Scientist: An arginine sits on a strand of our target, a bacterial BrnT family toxin, in a site it shares with several phenylalanines and a run of glutamates.

The target sequence is: MDFDWALFQGQGVTVEEVSESFEDPFCIRLLPDRGAIAEHSRYFCLGMTLRGKGVFSVYSTNGKQVKVLAARTMAEEETFFYNRKAREYL

The starting nanobody is: EVQLVESGGGLVQPGGSLTLSCAASGFTFSDNIMAWYRQAPGKKRELVAAIINAVAAVYMDSVKGRFTISRDNAKNSVYLQMNSLRAEDTAVYYCARTDYFGSPKRSWGQGTLVTVSS

The predicted pose of the binder on its target:
């Protein structure tokens, strides 16, 4: 995964933790809302670190590089969503 | 000032339907996760449904298939369609928001009472 950290604003998460969360085999990557411009589209990633920390990231991409705009620990709602989707695969 | 105003609560018979609405102001609505929580007397507030964006929604098991959360970013509003209501759905329902960016700024409305009774 090729990352651009220039705009990164982390809340309780490190660059390494965010990188791990994108490689989570159960990670959930959400498409932008309808009507978003593709180049400026905001995507969401919900993934776990290797140590089990939940990470919620907002990113954009040009198809080659991921620009992480913000990242934080998962809120209750995001954890709930992630755990429900993970249950569907297990 | 962040404001979340719930409406649509009331008394309904088992098997009935209600639509809850939440009108939001004082923040960038499209940058927020929206959710409905409920609290029955003597119980902890519990997450009922959440909507991350217009298409990504999740539900607690007991309401899945009966309740639908939706949002309208143009109207700064989130909705909860409640069908096939049961006595155990009786609670005060709260609208909540959490910012995508930065520090967690969870805000709550004052709630709307839903009573399901014969």
């Amino acid at each position: 995964m090729d990352f651009d950290w220039a705009l990164f604003q982390g809340q309780g998460v490190t660059v390494e933790e965010v990188s791990e969360s994108f490689e989570d085999p159960f990670c959930i990557r959400l498409l932008p809302d309808r009507g978003a411009i593709a180049e400026h589209s905001r995507y969401f990633c919900l993934g776990m670190t290797l140590r089990g920390k939940g990470v919620f990231s907002v990113y954009s991409t040009n198809g080659k590089q991921v620009k992480v705009l913000a990242a934080r620990t998962m809120a209750e709602e995001e954890t709930f969503f992630y755990n429900r989707k993970a249950r569907e695969y297990l | 000032e962040v404001q979340l105003v719930e409406s649509g609560g009331g008394l309904v018979q088992p098997g009935g339907s209600l639509t809850l609405s939440c009108a939001a102001s004082g923040f960038t609505f499209s940058d927020n996760i929206m959710a409905w929580y409920r609290q029955a007397p003597g119980k902890k507030r519990e997450l009922v449904a959440a909507i991350i964006n217009a298409v990504a929604a999740v539900y607690m098991d007991s309401v899945k298939g009966r309740f639908t959360i939706s949002r309208d970013n143009a109207k700064n509003s989130v909705y909860l369609q409640m069908n096939s209501l049961r006595a155990e759905d009786t609670a005060v329902y709260y609208c909540a928001r959490t910012d995508y960016f930065g520090s967690p700024k969870r805000s709550w409305g004052q709630g709307t009472l839903v009573t399901v009774s014969s």

How do they meet?

Colleague: That arginine, R72, hydrogen-bonds to the backbone of the nanobody's CDR3 loop, while CDR1, CDR2 and the framework cover neighboring surfaces. Numbering is sequential along each chain, with no antibody scheme. Every structure and outcome here is a computed prediction, and none is measured.

Scientist: What happens with I33V and G102D in the binder?

Colleague: Predicted binding is improved, and both replacements carry forward. In CDR1, the smaller valine rests against target E77, where isoleucine meets E78. Binder A35, Y37 and L47 also gain packing against the target's glutamates. CDR3 position 102 only grazes the target either way, and the two effects can't be separated.

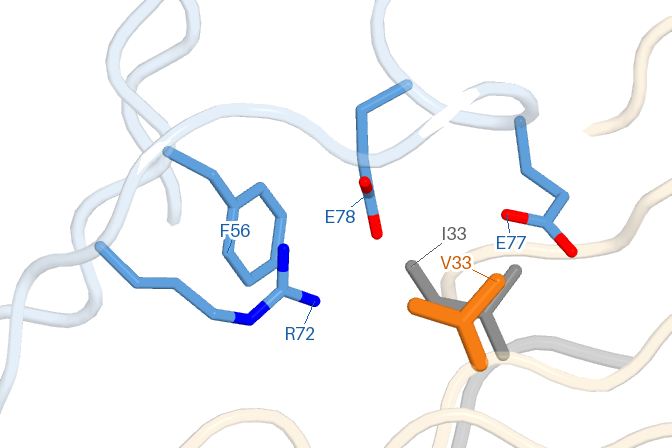
I33V near target E77 and E78, with the old side chain gray, the new one orange and target residues blue. These views use one predicted model apiece and draw its polar contacts as dashes; the description keeps to bonds found in a majority of the models.

Scientist: And Y100Q, in CDR3?

Colleague: It scores far below the best design so far. The tyrosine lies against target R42, F44 and F56, with its backbone bonded to R72. With glutamine, the nanobody docks differently and this position merely brushes target C27 and R29. The phenylalanine patch probably needs a broad aromatic partner.

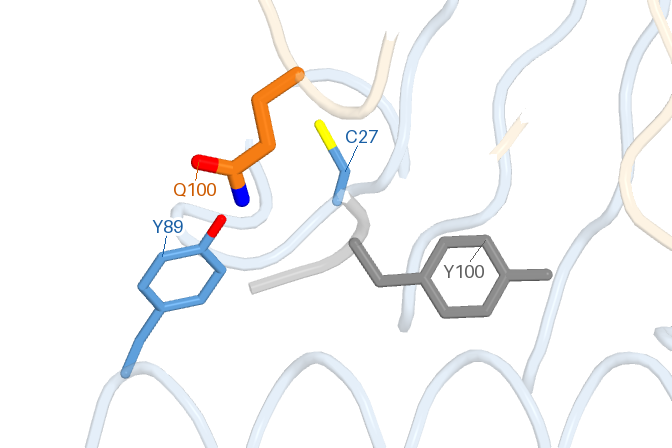
Y100Q with target C27 and Y89, the old binder laid onto the new pose.

Scientist: What about F101Y with R106W in the same loop?

Colleague: The pair is computed to be unfavorable. Binder F101 normally contacts target V58 and A70, and binder R106 forms a salt bridge with target E77. The variant shifts pose, putting the tyrosine on target I28 and R29 and the tryptophan on L30 and D33. Losing the charge pair may contribute.

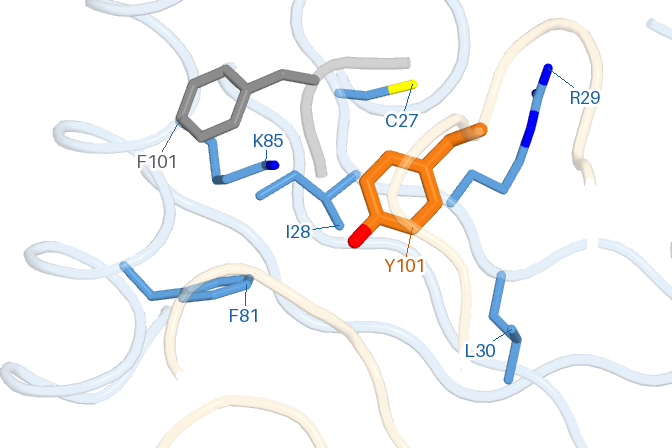
F101Y near target I28 and R29, the old binder laid onto the new pose.

Scientist: How do A54N and T98W fare?

Colleague: Predicted binding is greatly reduced, and no reliable pose emerges. In CDR2, A54 sits against target D33 and bonds to it through the backbone. In CDR3, T98 skims target R72, A75 and E77. Both replacements add bulk, so crowding is plausible at either site.

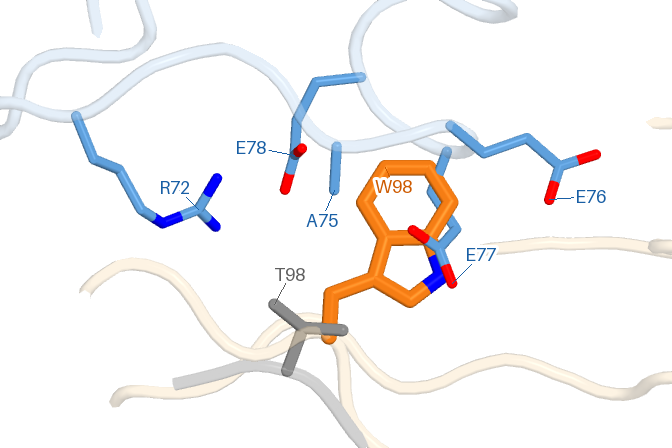
T98W near target R72, A75 and E77, the variant laid onto the earlier pose.

Scientist: What does Y59W do in CDR2?

Colleague: It is computed to be strongly unfavorable, leaving the docking uncertain. The tyrosine has only glancing contact with target F80 and R84, so lost contacts don't explain this. The larger indole may not fit.

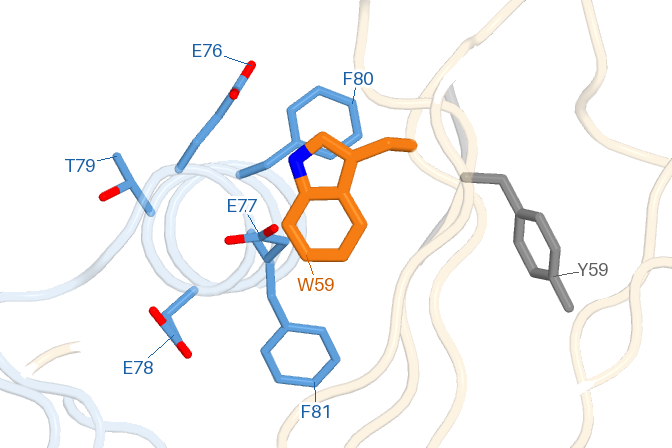
Y59W with target E77, F80 and F81, the variant laid onto the earlier pose.

Scientist: And binder V58A with Y59F?

Colleague: This variant scores above the best design so far and takes its place. Alanine keeps valine's contacts with target F80, F81 and R84, while the backbones of binder F59 and A57 gain hydrogen bonds to target R84 and K85, respectively. Binder A50 and M60 now reach target F80, although binder D61 loses its salt bridge to R84 and A35 its packing on E77. Trimming these side chains may let CDR2 settle closer to the helix.

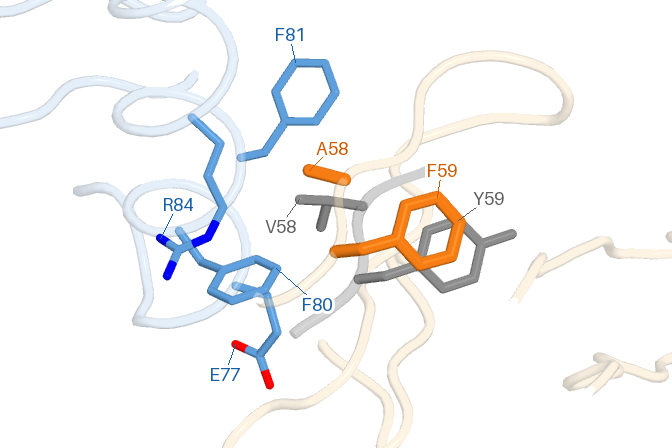
V58A and Y59F beside target F80, F81 and R84.

Scientist: What comes of D99Y in CDR3?

Colleague: Predicted binding is sharply reduced. The backbone bond to target R72 survives, and the ring adds packing there. Elsewhere, binder S30 and N53 lose hydrogen bonds to target R42 and D33. With contacts both gained and lost, the size of the drop isn't well explained.

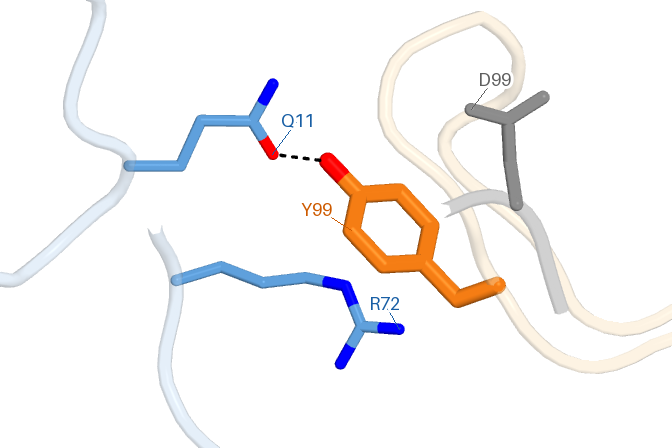
D99Y beside target Q11 and R72.

Scientist: Suppose CDR2 takes A50Y and F59Q.

Colleague: That scores far lower, with no dependable pose. Binder A50 tucks against target E77 and F80, where a tyrosine may lack room. Binder F59 bonds to target R84 through its backbone, which glutamine could also do, but either replacement could be responsible.

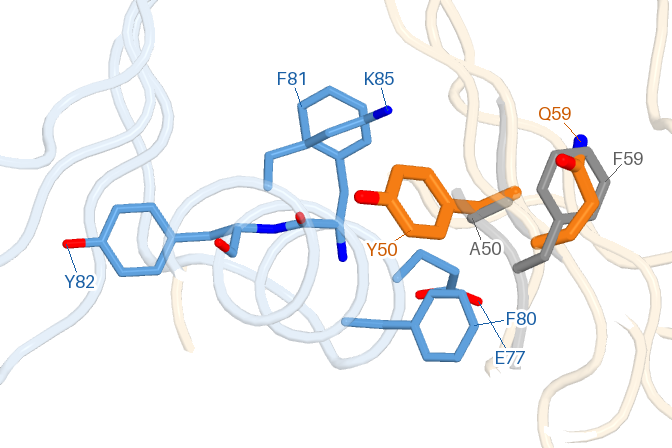
A50Y and F59Q near target E77, F80 and F81, the variant laid onto the earlier pose.

Scientist: How about S30T and D31S in CDR1?

Colleague: Together they are computed to be highly unfavorable. Target R42 loses both a backbone hydrogen bond from S30 and a salt bridge from D31, and neither new residue holds a lasting contact. Binder N53 also lets go of target D33. An acid facing R42 seems useful, though this pair doesn't isolate it.

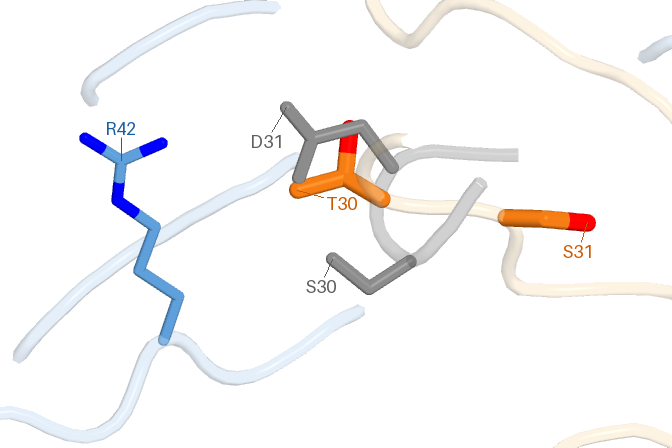
S30T and D31S with target R42.

Scientist: What if the binder carries Y100R?

Colleague: Predicted binding is much reduced, and the complex has no convincing arrangement. The tyrosine covers target F44, F56 and V58 between R42 and R72. Arginine would remove that ring and bring a positive charge close to two others.

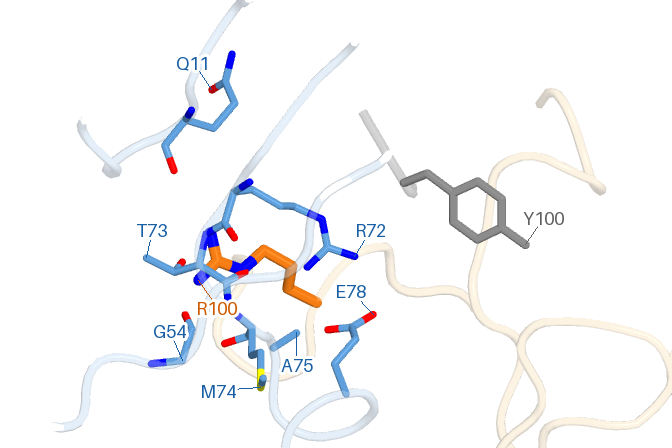
Y100R near target Q11, R72 and E78, the variant laid onto the earlier pose.

Scientist: And N53I with A56R, in CDR2?

Colleague: The variant scores far below the best design so far. Asparagine hydrogen-bonds to target D33 and the L31 backbone, whereas isoleucine offers only packing against target F44. Arginine retains alanine's contacts with target L30 and F81 but puts a charge by that nonpolar surface. Either could be costly.

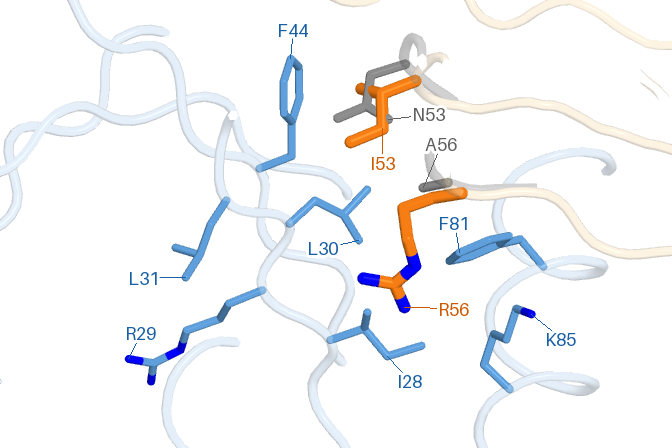
N53I and A56R among target L30, L31, F44 and F81.

Scientist: What does binder V33D do?

Colleague: It is computed to be very unfavorable, with no trustworthy pose. This CDR1 valine leans on target E77, with E78 nearby, so an aspartate probably suffers repulsion from the acidic helix.

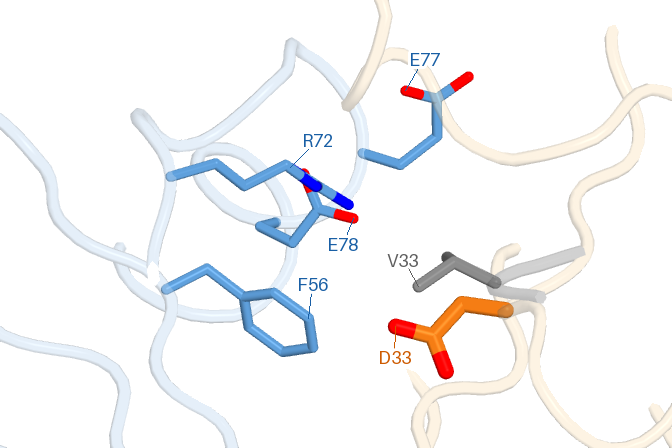
V33D near target E77 and E78, the variant laid onto the earlier pose.

Scientist: And P104D in CDR3?

Colleague: Predicted binding is improved, making this the best design so far. Proline's packing against target A75 goes, and the aspartate hardly reaches target Q11. However, binder D102 and the S103 backbone gain hydrogen bonds to Q11. Removing the rigid proline may free its neighbors to make them.

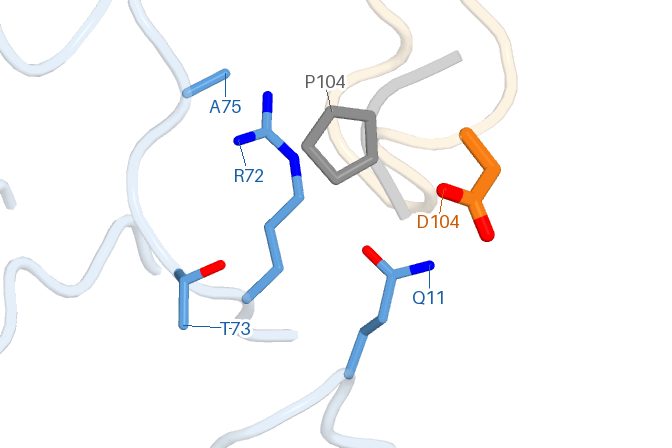
P104D with target Q11, R72 and A75.

Scientist: How does binder Y100E compare?

Colleague: It scores far lower and yields no reliable docking. Glutamate might seem suited to target R42 and R72, but it can't reproduce the ring's packing on F44 and F56. Neutral, positive and negative replacements all fare badly here, which points to a need for the ring.

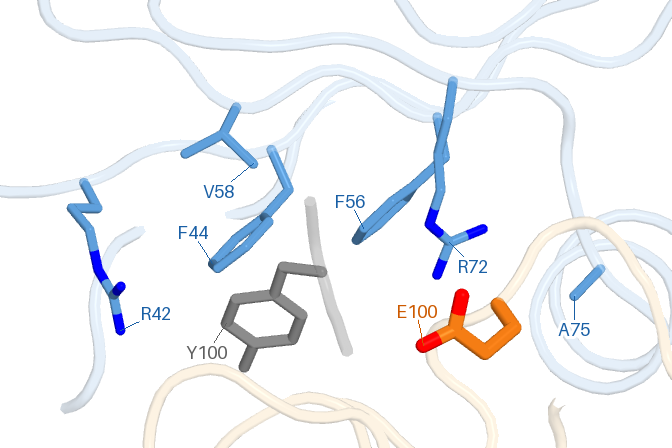
Y100E among target R42, F44, F56 and R72, the variant laid onto the earlier pose.

Scientist: What about F101L and S103P in CDR3?

Colleague: Predicted binding is reduced. Leucine leaves the phenylalanine's place on target V58 and A70 for Q9. Proline still touches target R72 but, lacking serine's hydroxyl and backbone NH, makes no bonds to Q11. Binder D102 loses its bond to Q11 as well.

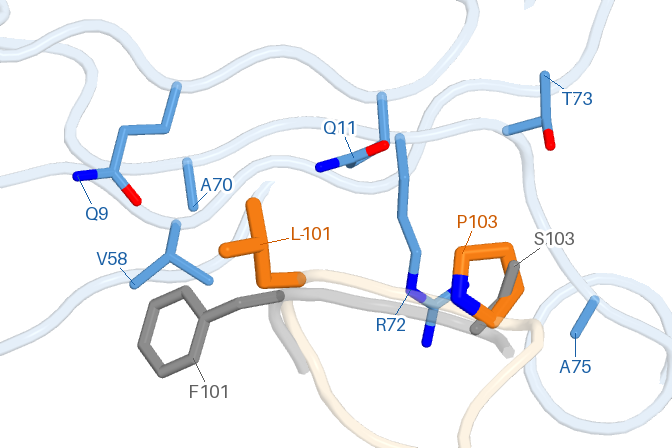
F101L and S103P with target Q9, Q11, V58, A70 and R72.

Scientist: And binder V55A with F101Y?

Colleague: Predicted binding is essentially unchanged, so neither is kept. CDR2 position 55 stays at the fringe, near target D33. The tyrosine preserves packing on target V58 and A70 and adds a hydrogen bond to R42. That tolerance suggests R106W is the more likely cause of the drop in the earlier pair.

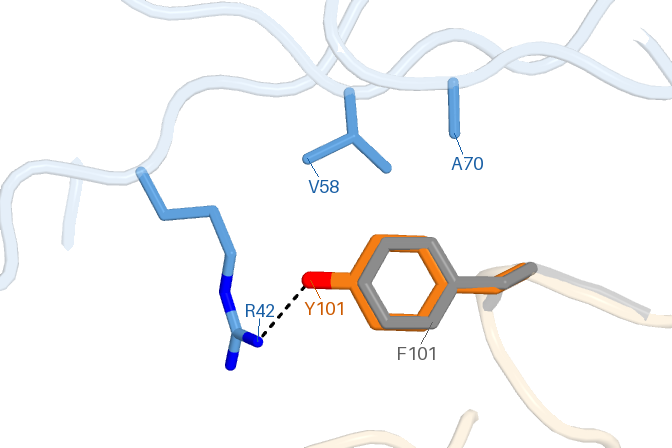
F101Y beside target R42, V58 and A70.

Scientist: What follows from A35R and S103E?

Colleague: They are computed to be strongly unfavorable, and the pose is unresolved. In CDR1, A35 lightly touches target E77, and arginine may be too large there despite its complementary charge. In CDR3, glutamate replaces a serine that bonds to target Q11 and rests on R72. Their separate effects are unknown.

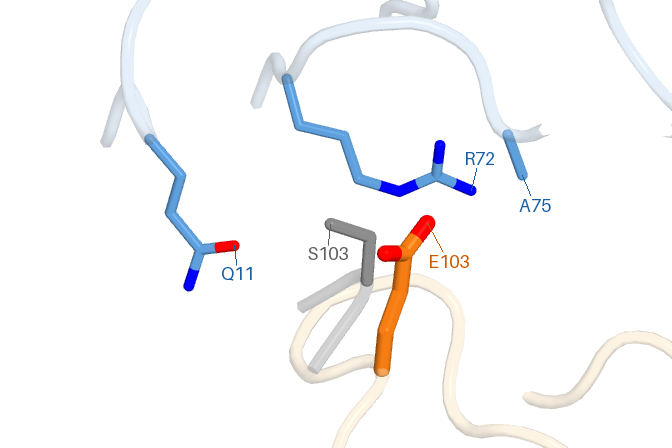
S103E with target Q11, R72 and A75.

Scientist: How about binder A54L and D104L?

Colleague: The variant scores about level with the best design so far, which stays. L54 keeps alanine's backbone bond and packing with target D33, and L104, like aspartate, only skirts target Q11. The benefit of P104D therefore seems more likely to come from losing proline than from adding charge.

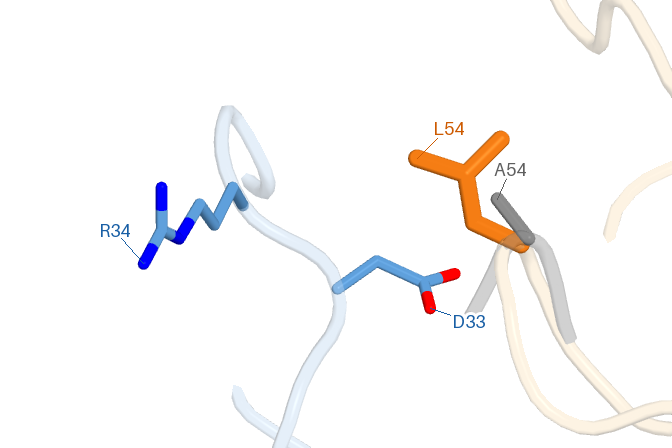
A54L beside target D33 and R34.

Scientist: And N53T with F59Y in CDR2?

Colleague: Predicted binding is about the same, and neither carries forward. Threonine keeps the contact with target F44 but drops asparagine's hydrogen bonds to L31 and D33, so those appear dispensable here. Tyrosine makes the same backbone bond to target R84 as phenylalanine.

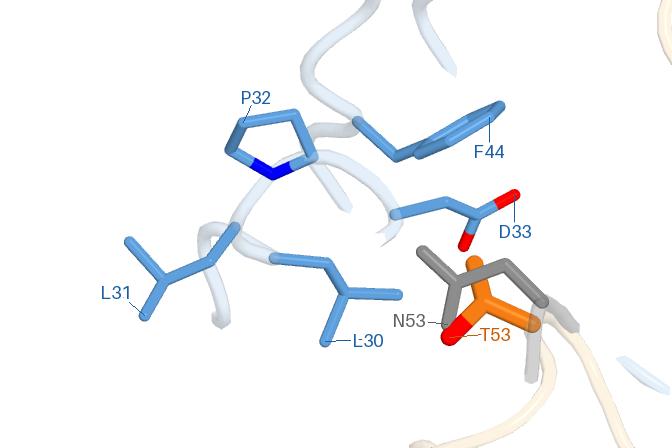
N53T near target L31, D33 and F44.

Scientist: Which design comes out best overall?

Colleague: The one with I33V, V58A, Y59F, G102D and P104D. It scores far above the start, and its interface is predicted with confidence.

Its sequence is: EVQLVESGGGLVQPGGSLTLSCAASGFTFSDNVMAWYRQAPGKKRELVAAIINAVAAAFMDSVKGRFTISRDNAKNSVYLQMNSLRAEDTAVYYCARTDYFDSDKRSWGQGTLVTVSS

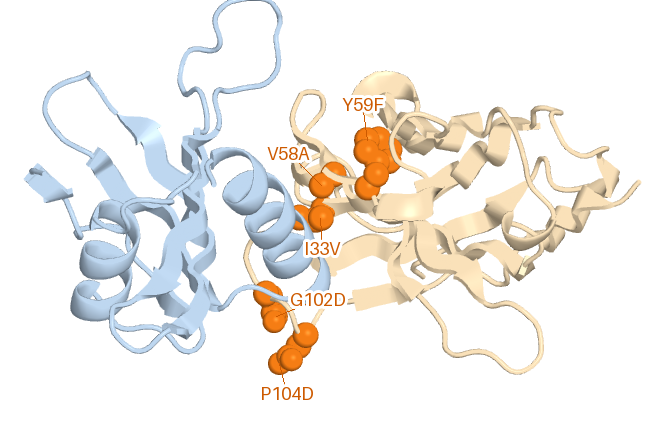
The whole final complex, with the target pale blue, the binder pale orange and side chains that differ from the start as orange spheres.

Scientist: So what does this target want from a binder?

Colleague: In CDR3, the predictions favor tyrosine at 100 against target F44 and F56, and phenylalanine or tyrosine at 101 against target V58 and A70. They favor keeping binder D99 by target R72, and D102 and S103 by target Q11, with aspartate or apparently leucine in place of proline at 104.

Along the target's helix, they favor small binder side chains, namely V33, A35, A50, A56 and A58, with phenylalanine or tyrosine at 59. Binder Y37, L47 and I52 also contact the helix, though no variant tests them. Binder D31 and R106 supply opposite charges for target R42 and E77. Several of these preferences rest on paired replacements and are less certain.

The clearest things to avoid in the binder, by these predictions, are a polar or charged chain replacing the ring at 100, an acid at 33, tryptophan at 59 and tyrosine at 99.